User: The target is a helix-turn-helix domain-containing protein from Lactobacillus.

Target sequence: MKIGQALKEERQKLGLTQEQMIKGIINKGHYSKIERGLESTSIDTLFRILLKHHIDISDFFNKVKDN

Starting nanobody, numbered sequentially along the chain: QVQLVETGGGLVQPGGSLRLSCAASGFLSDDYVIGWARQVPGKGLEWVSYIASSGEPIYQDSVKGRFTISRDNAKSTVYLQMNSLKPEDTAVYYCATYSVDYGSGSARSSWGQGTQVTVSS

Co-folded model of the target and the binder:
Amino acid sequence: MKIGQALKEERQKLGLTQEQMIKGIINKGHYSKIERGLESTSIDTLFRILLKHHIDISDFFNKVKDN
Amino acid sequence: QVQLVETGGGLVQPGGSLRLSCAASGFLSDDYVIGWARQVPGKGLEWVSYIASSGEPIYQDSVKGRFTISRDNAKSTVYLQMNSLKPEDTAVYYCATYSVDYGSGSARSSWGQGTQVTVSS
């Protein structure tokens, strides 16, 4: 699974809007492109998003490792 | 590939302090995080703290104000200063790196062998 798709799935599982997912980290327009696979994200930004919402980092990276 | 070596674990009394070190050698990409995870007995692995190559530290809520992560860029070494230690901090502490492969959209990780931290009376 690609990183952008995995982020979208975790966001929808939590019932969050895109802005709620990334508030205080990056802007919504940038994040929308990341979810759609149109832009890359830094590993630092990815970790901040995952930690903010208590998403298990090992589980998340296992989903994106082999795709 | 990256090799990671942890040092500084041990036995300490509640309220005590320890400083963990993680020496990184081998190839690191320009965009990575390095930090500490811990395996608490009877629980899964949890991240404790990480720092990006740019230097900004991030902490789990349970360690904020007690632990400080820092990096010595000249030595390719990351430190975790652990103060006000509690029995709940007892775990095997692993140094780890994560990076993103922008070409494939996949991720990579590398892990050390771990160092035991025991907080007990």

Reply: Every structure and change in binding described here is predicted, not measured.

User: What happens with E56Y in CDR2, plus Y98F and S106G in CDR3?

Reply: The modelled interaction is about the same, so the starting design remains the incumbent, the best so far. Y56 gives up the salt bridge from E56 to target R48. F98 covers the same hydrophobic target residues as Y98 (I43, F47, I57 and F61), and position 106 only grazes the target either way.

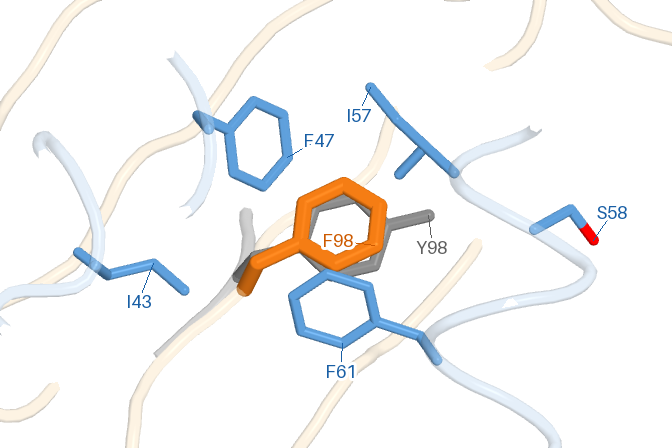
Y98F near target I43, F47, I57 and F61, with the old side chain gray, the new one orange and target residues blue. The close-ups each come from a single predicted structure, whose polar contacts are dashed; the description keeps to bonds found in a majority of the models.

User: What about G105Y and S109D, both in CDR3?

Reply: Predicted binding hardly changes, and the incumbent stays. Where G105 only brushes the target, Y105 rests against its K2 and G37 and forms a backbone hydrogen bond with its I3. D109 adds a salt bridge to target K65, where serine has no steady contact. The contacts do not explain why these additions bring no gain.

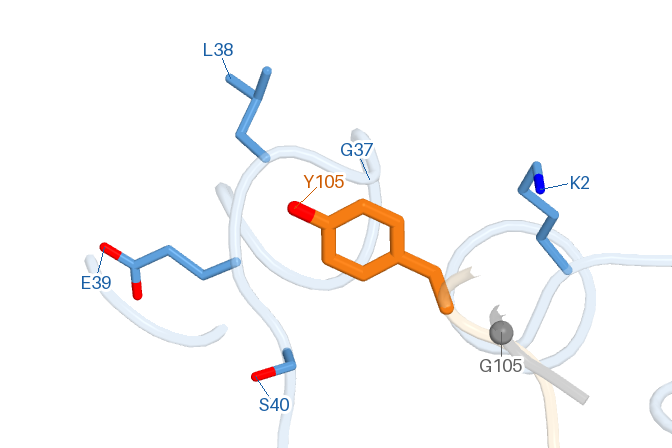
G105Y beside target K2, G37 and S40.

User: And Y98P with V100I, in the same loop?

Reply: This mutant is a poorer predicted binder and is dropped. In the incumbent, Y98 and V100 together cover target I3, I43, F47, I57 and F61. The mutant cannot be placed reliably, so its contacts are unknown. Proline removes the aromatic ring and constrains the backbone, making it a plausible cause, though it is not tested alone.

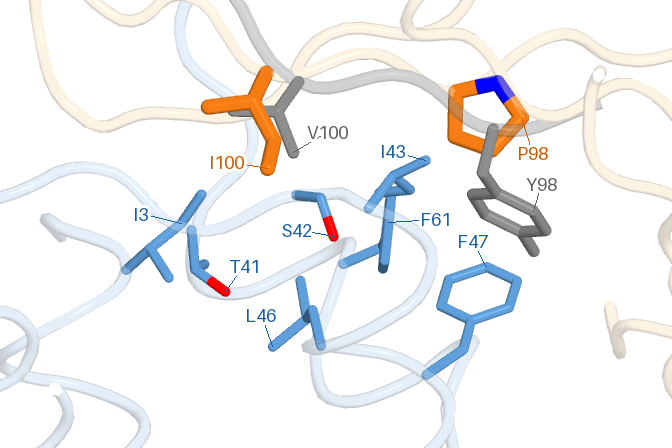
Y98P and V100I with target I3, I43, F47 and F61.

User: How does A52L in CDR2 fare with S106T and A107L in CDR3?

Reply: The modelled interaction gets stronger, and this mutant becomes the incumbent. A52 touches target D44, whereas L52 reaches the ring of target F47. L107 keeps alanine's contact with target F61, adds V64, and makes backbone hydrogen bonds with V64 and D66. T106 settles against target D66, and binder S53 gains hydrogen bonds to target D44. The leucines probably fill hydrophobic space that alanine leaves empty, but the three mutations share the credit.

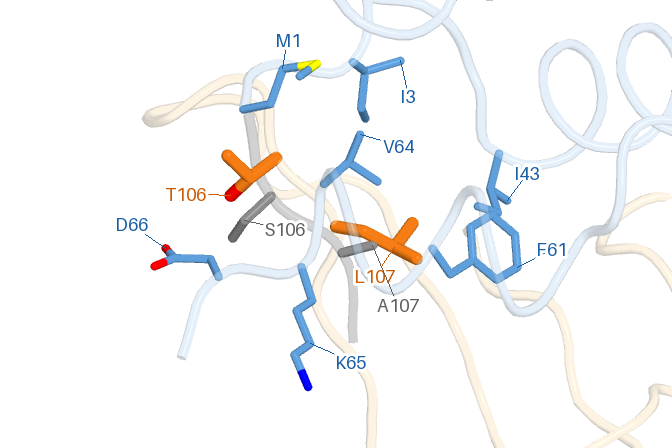
A107L and S106T near target F61, V64 and D66.

User: From there, what do L52I and I58L do in CDR2?

Reply: They weaken the modelled interaction, so neither is kept. I52 lies against target D44 instead of F47, and L58 retains target L51 but also loses F47. Both swaps preserve size and hydrophobicity, which suggests that side-chain branching matters for reaching that ring.

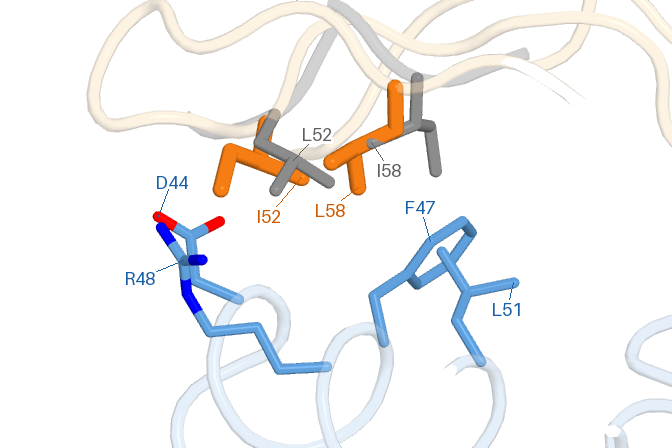
L52I and I58L around target D44, F47 and L51.

User: How about E56R in CDR2 with L107F in CDR3?

Reply: The result is a poorer predicted binder, and the incumbent holds. R56 puts a positive charge beside target R48, replacing a salt bridge with likely repulsion. F107 still touches target F61 and V64 but lacks leucine's backbone hydrogen bonds, while binder S104 and G105 lose theirs to target K2 and I3. Either mutation could be responsible.

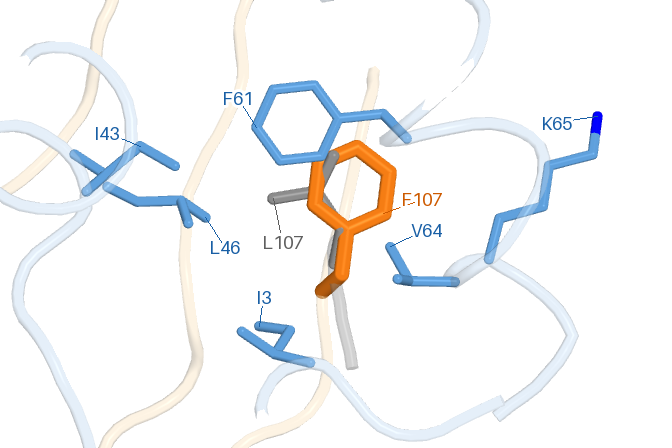
L107F beside target F61, V64 and K65.

User: What if L52A is combined with S104Y and G105R in CDR3?

Reply: The modelled interaction gets far weaker, and the mutant is discarded. A52 retreats from target F47 to D44, and binder S53 and S54 lose their hydrogen bonds to that aspartate. Y104 and R105 preserve the backbone bonds to target K2 and I3, with R105 also reaching target G37. The losses cluster in CDR2, which points to L52A without proving it.

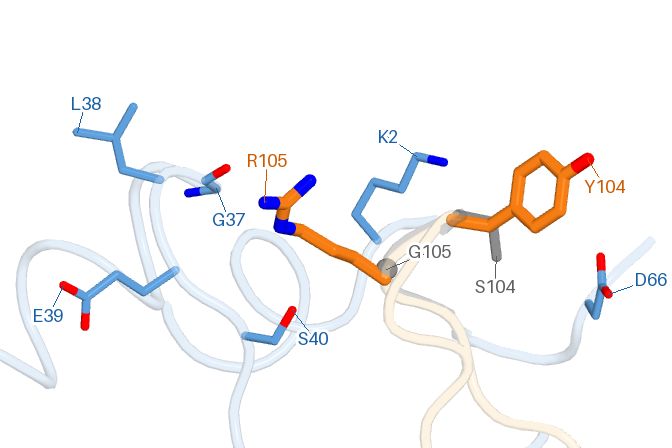
G105R and S104Y near target K2, G37 and E39.

User: What comes of S54D in CDR2 together with Y98F?

Reply: Predicted binding stays level, leaving the incumbent in place. D54 keeps serine's backbone bond to target D44 and gains a salt bridge with target R48, but its charge also sits near D44, so attraction and repulsion may cancel. F98 holds on to target I43 and F61 while losing F47.

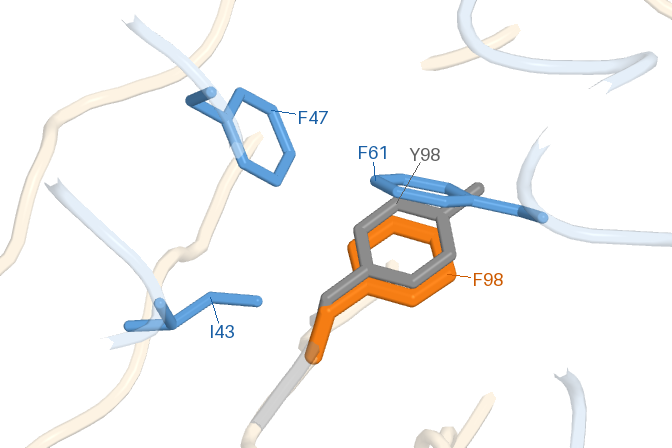
Y98F among target I43, F47 and F61.

User: And D31I in CDR1 with S54H?

Reply: That pair makes a poorer predicted binder and is not carried forward. Position 31 only skims target I43 with either side chain, so isoleucine buries little. H54 bonds to target D44 in place of serine's backbone bond. Farther away, binder G105 and L107 lose backbone bonds to target I3 and V64, for no obvious reason.

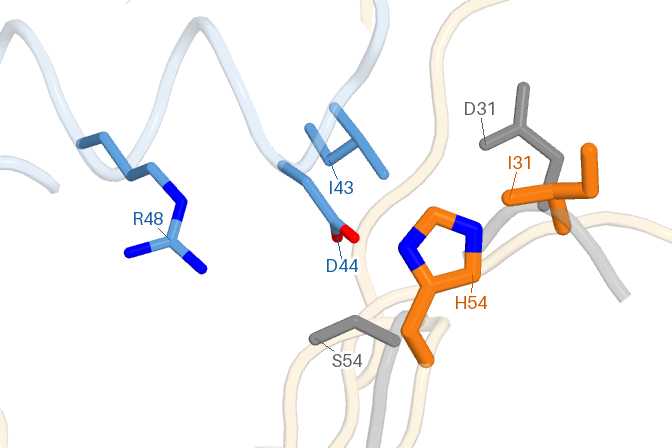
S54H and D31I with target I43, D44 and R48.

User: What about V33W, Y50L and T106V, one in each CDR?

Reply: This is a far poorer predicted binder, so the incumbent stands. Beforehand, V33 touches target I43 and F47, Y50 also meets F47, and T106 meets target D66. No dependable arrangement emerges for the mutant. Enlarging one side chain and shrinking another around F47 may spoil the fit, but there are no new contacts to confirm it.

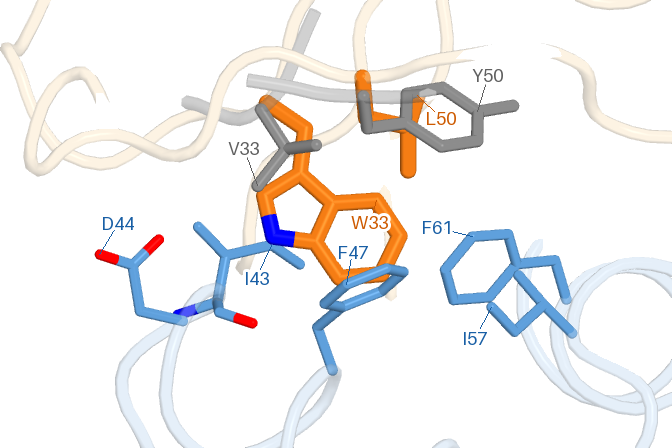
V33W and Y50L with target I43, F47 and I57.

User: How does Y32W in CDR1 do alongside Y98L?

Reply: The modelled interaction is essentially unchanged, and neither mutation is adopted. Y32 hardly reaches target I43, and W32 has no stable contact. L98 loses target I43 but keeps F47 and F61, suggesting that an aliphatic side chain can do much of the ring's work here.

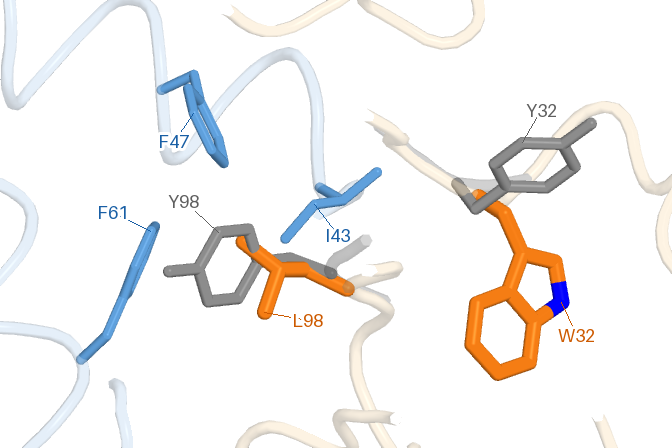
Y98L and Y32W near target I43, F47 and F61.

User: What do D31Y and V33W do together in CDR1?

Reply: They make the modelled interaction weaker and are set aside. Y31 is as peripheral as D31. W33 keeps valine's contacts with target I43 and F47 and adds F61, but binder S54 and S104 lose backbone bonds to target D44 and K2. The bulky indole may nudge the other loops out of position.

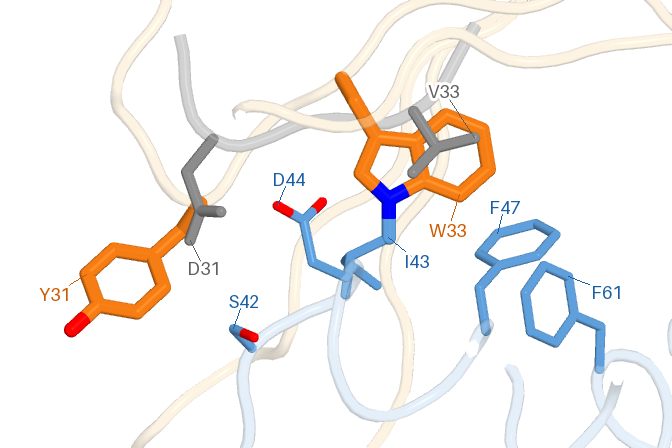
V33W and D31Y beside target I43, F47 and F61.

User: And V100I with G105Y in CDR3?

Reply: This mutant is a better predicted binder and takes over as incumbent. Position 100 shifts from target I3 and I43 to T41, S42 and I43. Y105 trades glycine's backbone bond with target I3 for packing against I3 and S40, plus a hydrogen bond to the T41 backbone. Binder Y102 bonds to that backbone too, although binder W47 and I58 lose some packing.

A closer fit to this target loop seems the likely benefit. Both mutations appear earlier without a gain, so their value apparently depends on the surrounding residues.

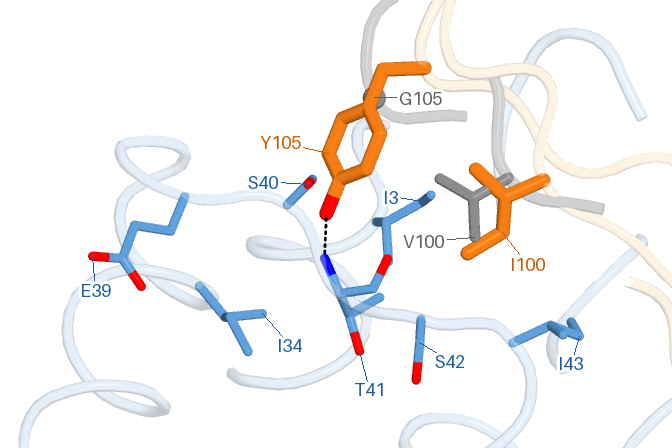
V100I and G105Y along target I3, S40, T41, S42 and I43.

User: What follows from V33T in CDR1 with Y50R and E56L in CDR2?

Reply: The modelled interaction becomes much weaker, and all three are rejected. T33 and R50 still touch target F47, but bring a hydroxyl and a charge to a hydrophobic surface, where shedding water is probably costly. L56 loses the salt bridge to target R48. The E56Y mutant loses it too with little net effect, so that alone is unlikely to explain the drop.

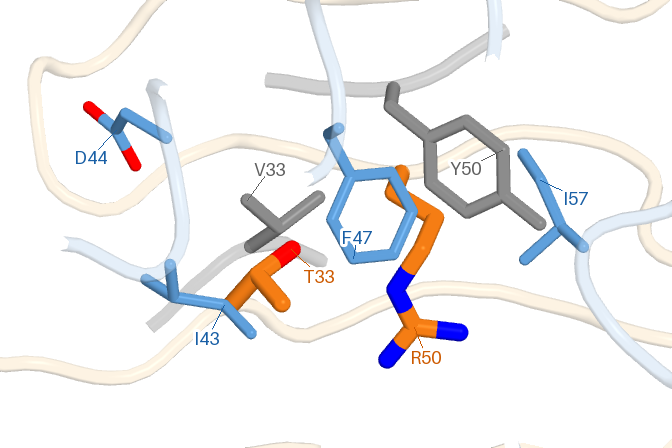
V33T and Y50R around target I43, F47 and I57.

User: How about Y50F with T106V?

Reply: The mutant is a poorer predicted binder, so the incumbent remains. Each mutation removes a hydroxyl. F50 still meets target F47, while V106 nearly loses threonine's contact with target D66. Binder Y102 also lets go of target S40 and T41. Either hydroxyl may help seat the loops, but their effects cannot be separated.

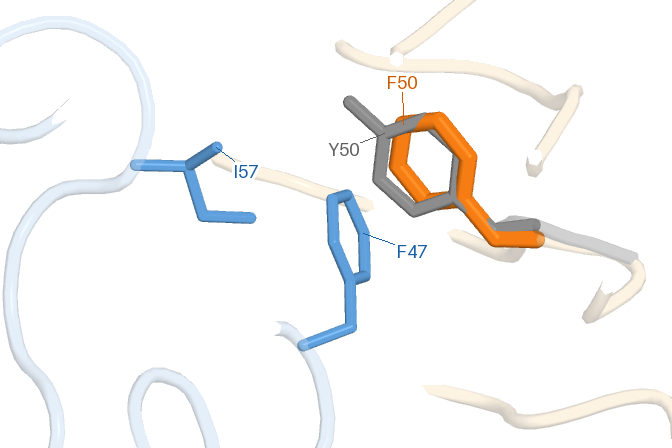
Y50F next to target F47 and I57.

User: What happens with I34M in CDR1 and S109D in CDR3?

Reply: The modelled interaction strengthens, making this the new incumbent. S109 only grazes target F61, whereas D109 packs against it and forms a salt bridge with target K65. Binder Y50 also picks up target L51 and I57. Binder position 34 has no steady target contact before or after. The charge pair is an appealing explanation, but it also forms in the earlier S109D mutant without a gain, so context or an indirect effect of M34 may matter.

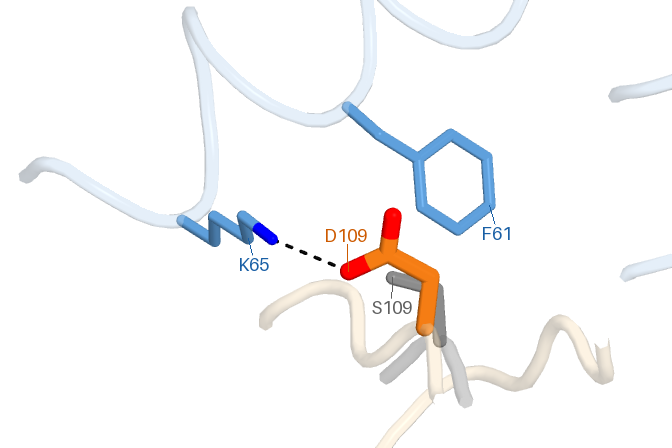
S109D beside target F61 and K65.

User: What about L52Y, Y98L and L107G?

Reply: Together they give a much poorer predicted binder, which is not kept. In the incumbent, L107 nestles among target I3, L46, F60, F61 and V64, and glycine abandons all of them. L98 loses target I57. Y52 keeps target D44 and F47 but loses R48, and binder S53 and S54 lose their backbone bonds to D44. Emptying the hydrophobic site around position 107 is probably a large part of the cost.

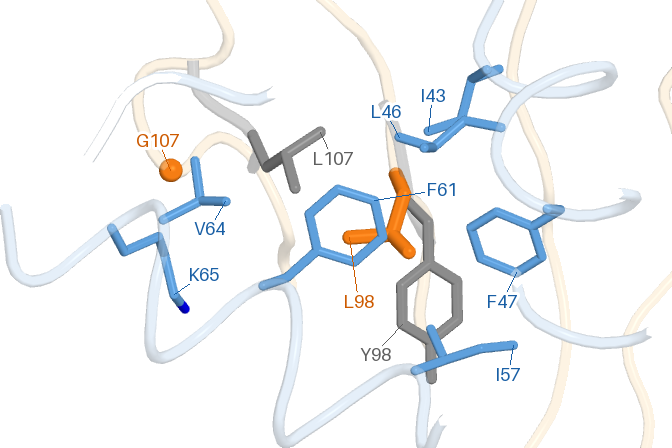
L107G and Y98L among target L46, F47, I57, F61 and V64.

User: And Y98L with Y105G and L107V, all in CDR3?

Reply: The modelled interaction is weaker, and the incumbent is retained. V107 touches target I3, F61 and V64 and gains backbone bonds, but falls short of L46 and F60. G105 recovers its backbone bond to target I3 while losing tyrosine's contacts with S40 and T41, and L98 again loses target I57. Since Y98L is tolerated earlier, the other two mutations seem likelier causes.

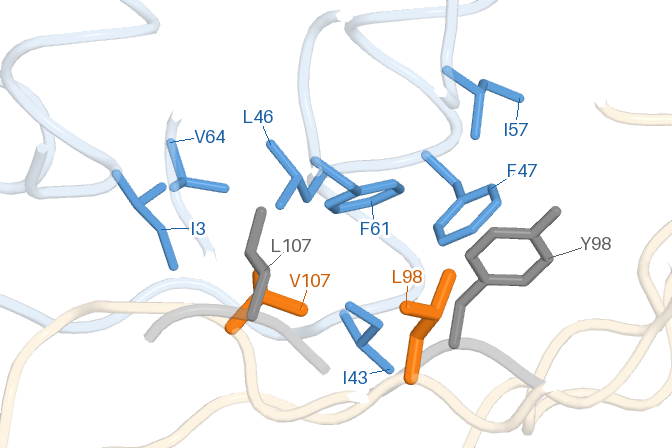
L107V and Y98L near target I3, L46, F47, F61 and V64.

User: Which design is best overall?

Reply: The incumbent carrying I34M, A52L, V100I, G105Y, S106T, A107L and S109D. It is a far better predicted binder than the start, with a confidently modelled interface.

Final sequence: QVQLVETGGGLVQPGGSLRLSCAASGFLSDDYVMGWARQVPGKGLEWVSYILSSGEPIYQDSVKGRFTISRDNAKSTVYLQMNSLKPEDTAVYYCATYSIDYGSYTLRDSWGQGTQVTVSS

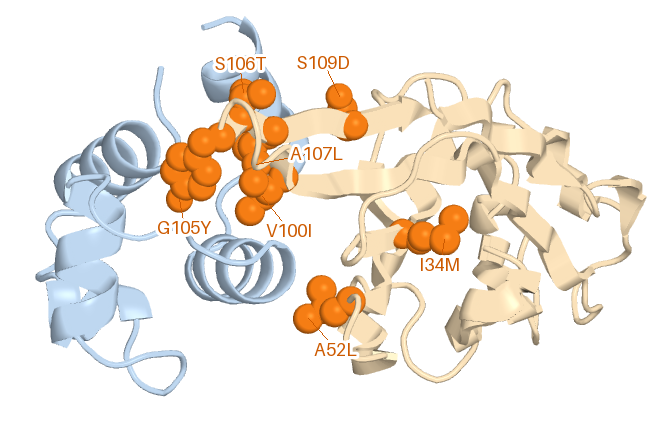
The final complex, with the target pale blue, the binder pale orange and side chains that differ from the start as orange spheres.

User: What does this target want from a binder?

Reply: The predictions favor well-fitted hydrophobic side chains against its helices. Binder V33, Y50, L52 and Y98 surround target F47, while binder L107 reaches target L46, F60, F61 and V64. Leucine appears to suit positions 52 and 107, and position 98 accepts phenylalanine or leucine in some backgrounds.

Around that core, they favor binder I100, Y102 and Y105 along the target loop from S40 to S42, with both tyrosines bonding to its backbone. Binder S53 and S54 supply hydrogen bonds to target D44, and the acidic E56 and D109 pair with target R48 and K65.

Because the mutations come in groups, what to avoid is an inference. The predictions disfavor mutants that shrink positions 52 or 107, put tryptophan at 33 or proline at 98, bring polar or charged replacements against target F47, or set a positive charge beside target R48.